Interviewer: How does a small helical binder grip a surface that mixes charged loops, the exposed backbone of a strand and greasy patches? That is the problem at this site on a DUF6968 domain-containing protein.

The target sequence is MPGSRFLSGSDAMIILTHRLRLQSPQGERAIEIAIHQPEPDDRCWTCAYSIGWPDRTRKSQAYGLDALQALVMALQKIGSEIYTSDHHRSGSLRAEGDERGYGFPVPQGLKDMVIGSDADLV

The starting minibinder is MSKKEEEIVEKYEEIFEALSPEGAEVLIKNLMHDFGLSEDDQDEFVNLIFNGEYEKAFKILFEKATPEKIFLLKEVYPDIANELFKEVN

Folding the sequences together gives this model.
Amino acid sequence: MPGSRFLSGSDAMIILTHRLRLQSPQGERAIEIAIHQPEPDDRCWTCAYSIGWPDRTRKSQAYGLDALQALVMALQKIGSEIYTSDHHRSGSLRAEGDERGYGFPVPQGLKDMVIGSDADLV
Amino acid sequence: MSKKEEEIVEKYEEIFEALSPEGAEVLIKNLMHDFGLSEDDQDEFVNLIFNGEYEKAFKILFEKATPEKIFLLKEVYPDIANELFKEVN
């Protein structure tokens, strides 16, 4: 059964994109982040997203009580994944054209890890 | 279970008992997705939570857990759950 419980993130329309820069041994490359239109999922909502890491594209989704909450949760999950990534910890990851934060909100439990202008988005 | 895991279970028992059914569903879906549970494990997890068998439910998650996922359980999902409490009324 095609399950609404595991709605694929790539089927919905992309509504937002964001780009980061990553320094790697192979040179600088873009990290593309895509966020998809929230969709109903049973009695709640889901919002799919992807992070284009060099070795593989990370695809995932967040759930919320309505479309807006699902979107906010997806943004927070992206922020969490960025700040807990090895690419952040190594200092190799940057916002494009800006040395400030990455531009994503993070959950309250991660606020102590956040630097630069991202602290204003918590 | 370790002491760390017992503390997690106690925290989530409190959380799930405070949530509306709708809020619980959202938290359950986020957990099941992020832990990559199989279809059978998902059905079992849902049933255990709604039957109040939180220790058994979370053992399913702990079997799949990495250090990163344990960190998420401690530091991230409680914040998600707090936003769900307002749905009741």

Designer: The binder's helix 2 lies along the target's strand around Y63 and reaches a loop carrying D42 and R43, while helix 5 faces the target's M73 and its stretch from P107 to L110. All structures here are computed, and every effect on binding is a judgment drawn from how a predicted interface is rated, with nothing measured. Each candidate is compared with the incumbent, the best design so far.

Interviewer: What happens with the binder replacements K29R and N30R?

Designer: The candidate ranks far worse. In the incumbent, K29 forms salt bridges with the target's D41 and D42, and N30 hydrogen-bonds to the target's K77 and Y63 backbone. With both arginines there is no reliable pose, and neither can be blamed separately.

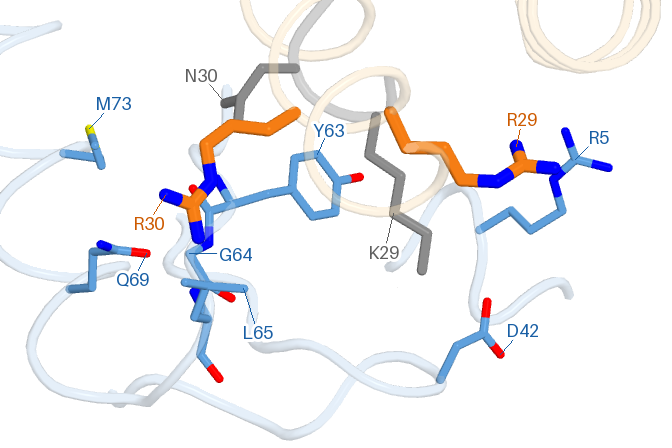
K29R and N30R laid onto the earlier pose near target D42, Y63 and L65, with old side chains gray, new ones orange and target residues blue. In every panel, a dashed line is a polar contact in that particular model; only those that persist from model to model count as bonds in the text.

Interviewer: And V26N, also in helix 2?

Designer: It is computed to be strongly unfavorable. V26 rests against the target's Y63, G64 and L65, whereas the asparagine version cannot be placed with confidence. Burying a polar amide there probably costs hydrogen bonds to water without replacing them.

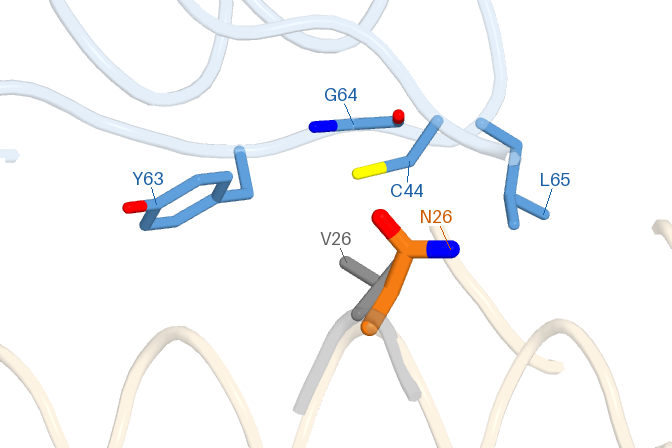
V26N beside target C44, Y63, G64 and L65.

Interviewer: How do K29N and E75Q fare together?

Designer: They rank worse. N29 still touches the target's Y63, but loses the salt bridges, the hydrogen bond to D41's backbone and the contact with C44. Binder position 75 only grazes the target either way, so the lost lysine is the likelier cause.

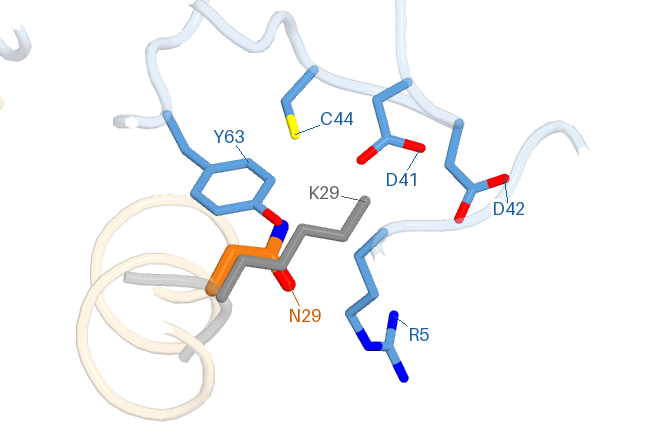
K29N near target D41, D42, C44 and Y63.

Interviewer: What about K29R with V76A?

Designer: That pair ranks much worse, with no dependable pose. Alanine offers less nonpolar surface than V76, which lies against the target's P107 and L110, but the arginine could equally be responsible.

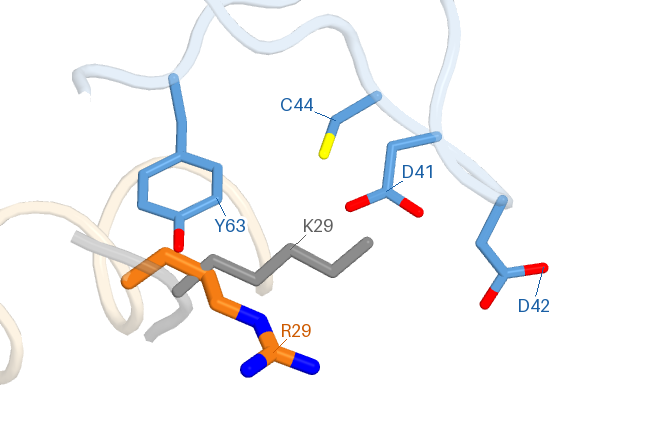
K29R with target D41, D42, C44 and Y63.

Interviewer: Suppose the binder takes N30F and H33F.

Designer: The result is computed to be very unfavorable, and the placement becomes uncertain. H33 hydrogen-bonds to the target's S60 and Q61 backbone, next to N30's bond to the strand. Phenylalanine side chains can make none of these bonds.

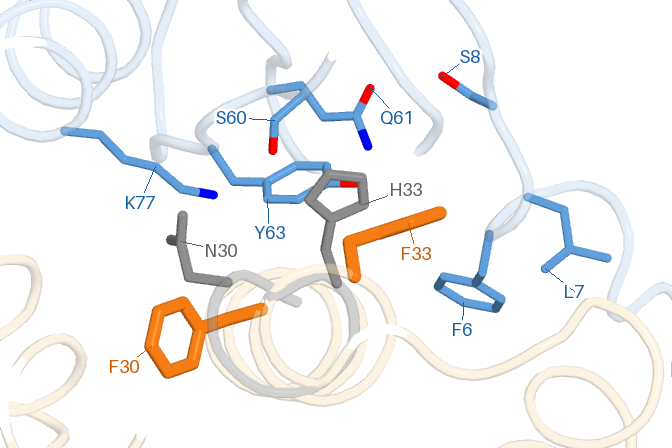
N30F and H33F near target S60, Q61, Y63 and K77.

Interviewer: What does K29R do alone?

Designer: It ranks far worse, so it could by itself account for the earlier setbacks that include it. No trustworthy pose emerges, although the positive charge remains. Perhaps the broad guanidinium group fits poorly where lysine slips past the target's C44 and Y63 to reach the aspartates.

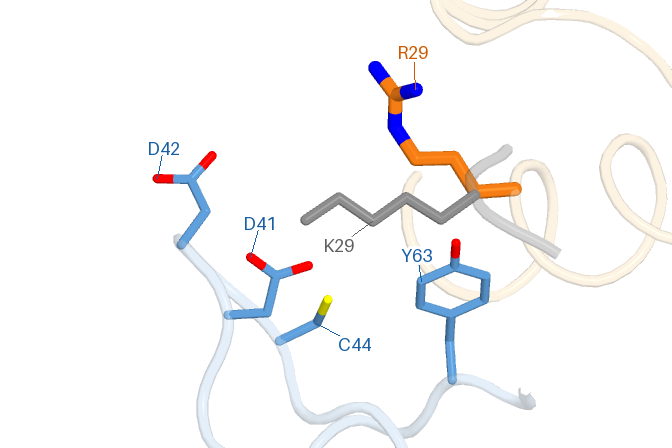
K29R among target D41, D42, C44 and Y63.

Interviewer: And E22R, K29D and F71V in combination?

Designer: The candidate ranks worse and lacks a convincing pose. D29 would bring negative charge toward the target's aspartates, and V71 shrinks a side chain that leans on the target's L110. E22 only brushes the target's L65. Repulsion is plausible, but not isolated.

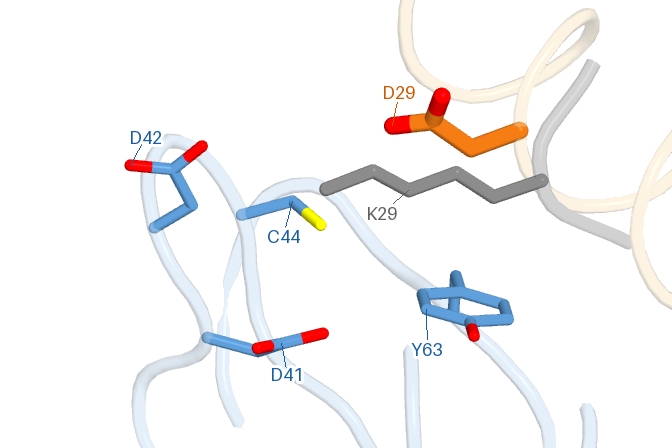
K29D near target D41, D42, C44 and Y63.

Interviewer: How does N30R go with Q42I in helix 3?

Designer: Far worse is how it ranks, with the docking unresolved. The binder's Q42 has no lasting target contact, so suspicion falls on R30, which replaces a small neutral amide with a bulky cation near the target's K77.

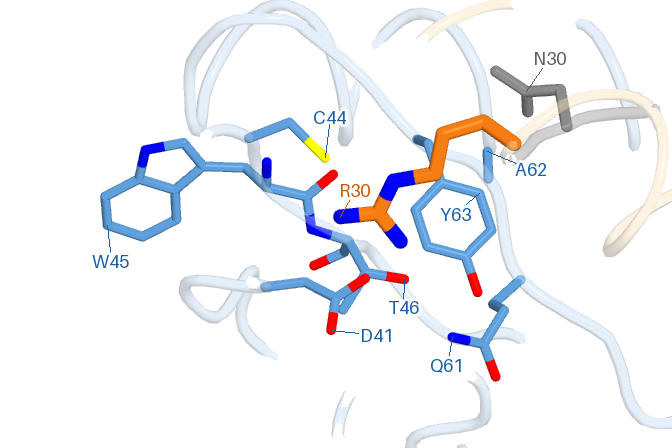
N30R laid onto the earlier pose near target Q61, A62 and Y63.

Interviewer: What comes of N30V, V76Y and I80T?

Designer: They are computed to be strongly unfavorable, and no pose is reliable. The binder gives up its amide at the strand, adds bulk where V76 meets the target's P107 and L110, and turns more polar where I80 meets the target's M73. Any of these could matter.

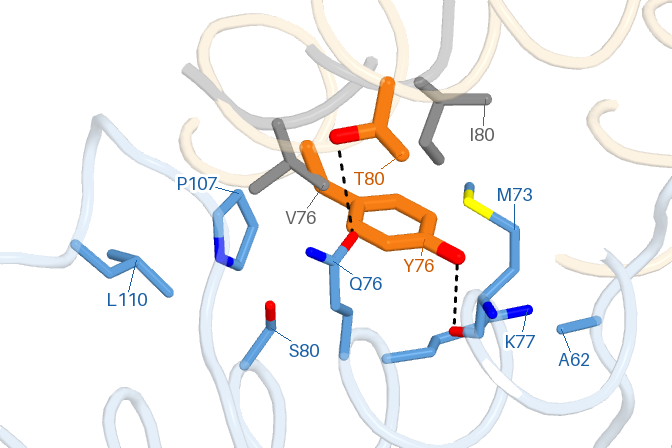
V76Y and I80T near target M73, P107 and L110.

Interviewer: And I80V alone?

Designer: It ranks about level, so the incumbent stays. Valine still sits against the target's M73, which suggests that isoleucine's extra carbon contributes little.

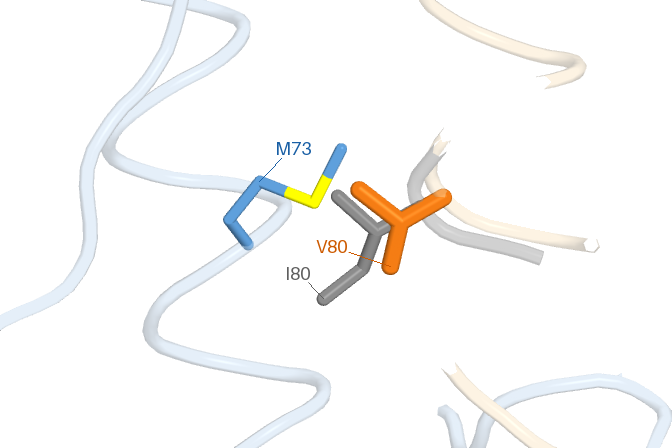
I80V beside target M73.

Interviewer: What about L37F, in a binder loop?

Designer: It ranks much worse, leaving the pose in doubt. L37 makes no steady target contact, so the interface doesn't explain this. The ring might disturb the binder's own packing.

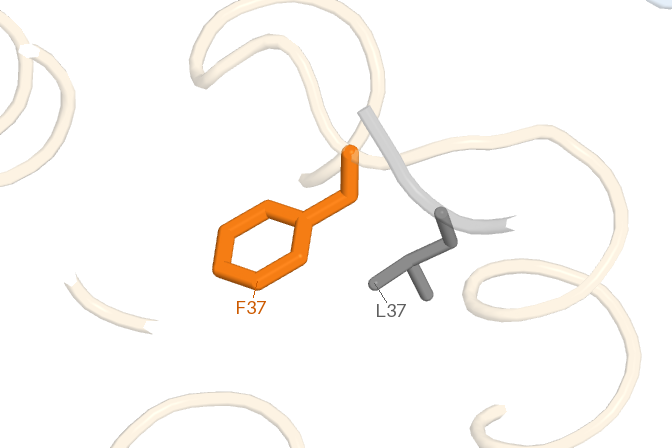
L37F laid onto the earlier pose, with no target residue close enough to draw.

Interviewer: And L37M with E87S?

Designer: The pair is computed to be roughly neutral and isn't kept. Flexible M37 stays clear of the target, and S87 skims the target's L65 as glutamate does. The binder's E83 gains a hydrogen bond involving backbone with the target's Q69, without evident benefit.

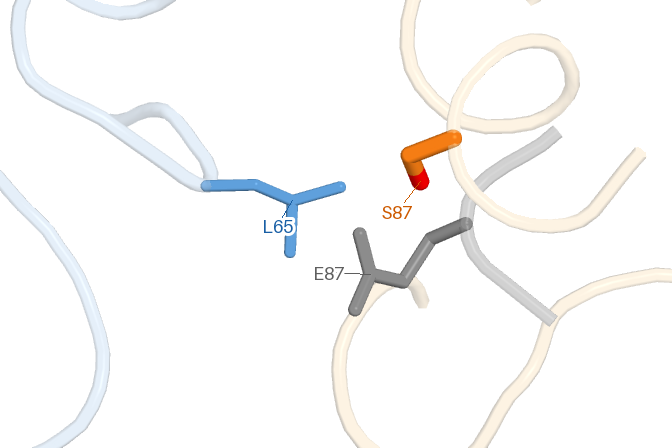
E87S near target L65.

Interviewer: What does E87D do?

Designer: It ranks better and becomes the incumbent. The shorter acid drops the faint contact with the target's L65 and makes no steady new one, so its own contacts don't explain the gain. In the new pose, the binder's L84 lies against the target's Q69 and M73 instead of L65.

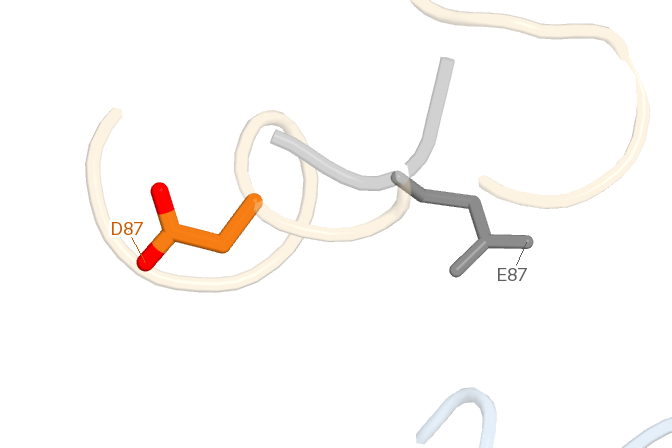
E87D, with the old binder laid onto the new pose and no target residue close enough to draw.

Interviewer: How does K29R behave on this background?

Designer: Again it is computed to be very unfavorable. Lysine's salt bridges to the target's D41 and D42 give way to an uncertain pose, reinforcing the inference that shape matters alongside charge.

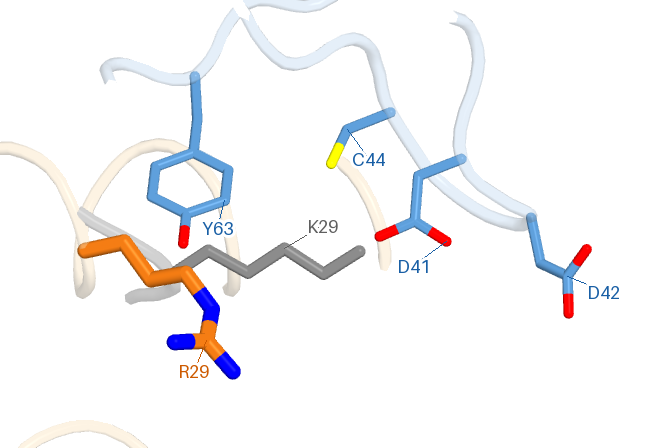
K29R beside target D41, D42, C44 and Y63.

Interviewer: What about N30M?

Designer: This replacement ranks far worse, with no secure placement. Methionine could pack against the target's Y63, but cannot stand in for asparagine's hydrogen bond to that backbone. The strand seems to need a polar partner.

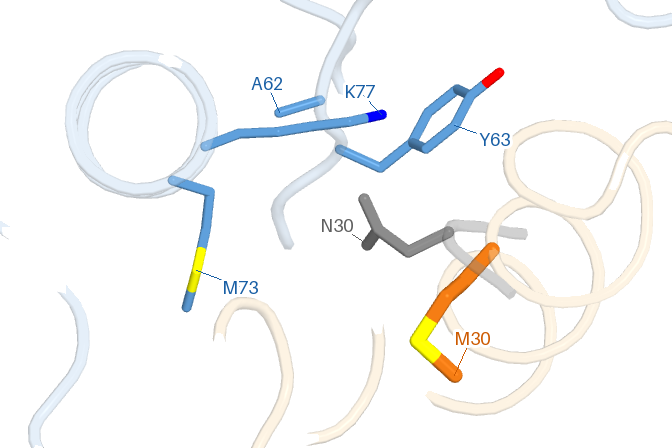
N30M near target A62, Y63, M73 and K77.

Interviewer: And N30Y, D34Y and L84W?

Designer: Together they rank much worse, and the pose is unreliable. They remove the amide at the strand and D34's salt bridge to the target's K77, while putting a large ring where L84 meets the target's Q69 and M73. Their effects can't be separated.

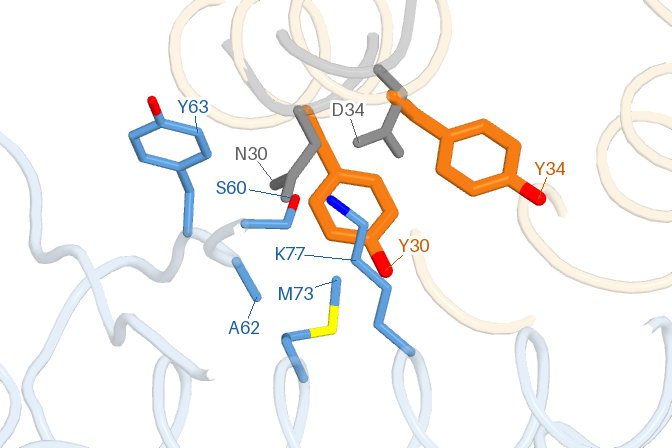
N30Y and D34Y near target S60, Y63 and K77.

Interviewer: In helix 5, how do V76K, D79L and F85A fare?

Designer: The set is computed to be strongly unfavorable, without a credible pose. K76 would put charge by the target's nonpolar P107 and L110, and leucine's side chain cannot reproduce D79's hydrogen bond to the target's G109 backbone. F85 has no steady target contact, though it may support the fold.

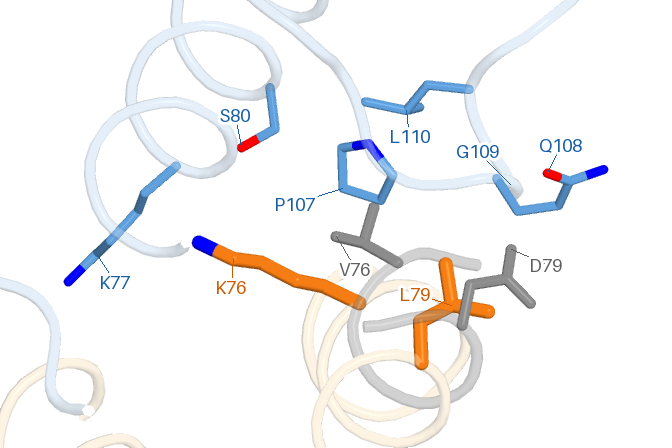
V76K and D79L near target P107, Q108, G109 and L110.

Interviewer: What about L72F, L84N and F85L in the same helix?

Designer: This candidate ranks better, and all three are carried forward. F72 reaches the target's S80 and E81, and L85 reaches its L65, both from positions that had no steady contact. N84 keeps the packing on the target's Q69 and M73, adding a hydrogen bond to Q76 and one involving backbone with Q69. Broader coverage seems to outweigh two losses, the binder's H33 bond to the Q61 backbone and its V76 contact with L110, though no single replacement can claim the gain.

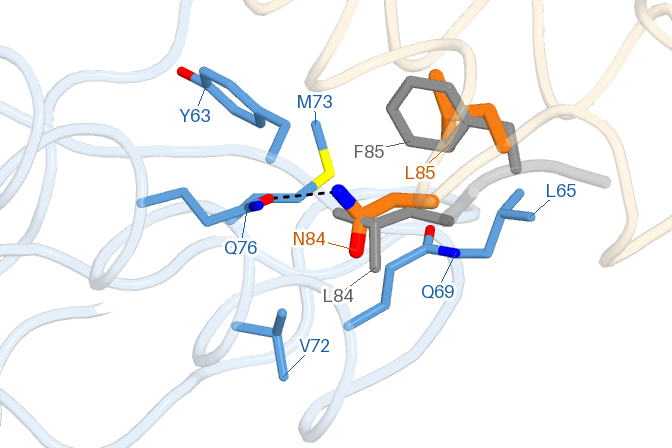
L84N and F85L near target L65, Q69, M73 and Q76.

Interviewer: And N30Q with I80M?

Designer: They rank far better, and both are kept. Q30 retains the hydrogen bond to the target's Y63 backbone, adds one to the Q61 backbone, and lies against A62 and K77. M80 touches the target's M73, Q76 and P107, as isoleucine does. Nearby, the binder's V26 gains contact with C44, its H33 trades a bond to S60 for one to Q61, and its K29 loses the bond to D41's backbone. The longer amide is an attractive explanation, but methionine may contribute too.

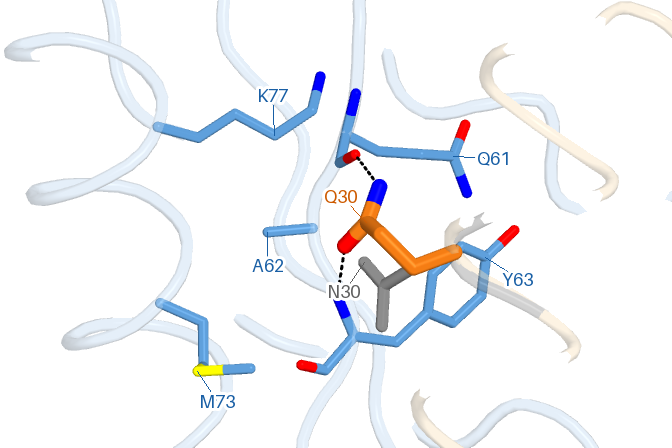
N30Q with target Q61, A62, Y63, M73 and K77.

Interviewer: Which design is best overall?

Designer: That one, carrying N30Q, L72F, I80M, L84N, F85L and E87D. It ranks far better than the start, and its predicted interface is confident.

Its sequence is MSKKEEEIVEKYEEIFEALSPEGAEVLIKQLMHDFGLSEDDQDEFVNLIFNGEYEKAFKILFEKATPEKIFFLKEVYPDMANENLKDVN

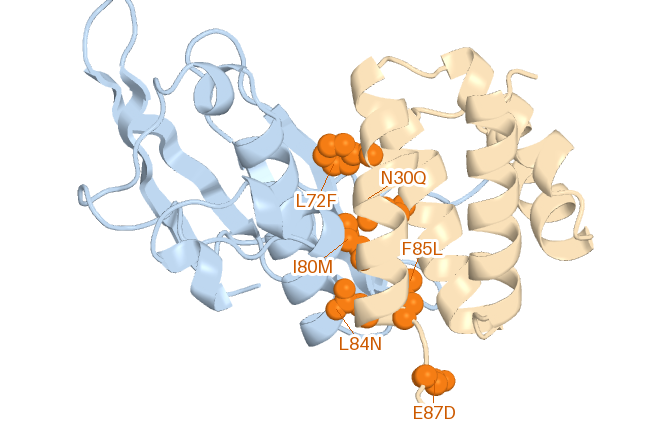
The final complex, with the target pale blue, the binder pale orange and side chains that differ from the start as orange spheres.

Interviewer: So what does this target want from a binder?

Designer: In helix 2, the predictions favor a compact nonpolar residue at 26 against the target's Y63 to L65, lysine at 29 for the target's D41 and D42, and a neutral amide at 30 for the strand backbone, with glutamine in the best design. That design also keeps polar H33 at the strand and pairs E25 and D34 with the target's R43 and K77.

In helix 5, they favor nonpolar side chains at 71, 72, 76, 80 and 85, covering the target's L65, M73, S80, P107 and L110, with hydrogen bonds from the binder's D79, E83 and N84. Much of that rests on combined replacements or final contacts. Aspartate is preferred at 87, for unclear reasons.

The clearest things to avoid are asparagine at 26, arginine at 29, methionine at 30 and phenylalanine at 37, each computed to be strongly unfavorable alone. Every candidate that gives up the amide at 30 also ranks far worse.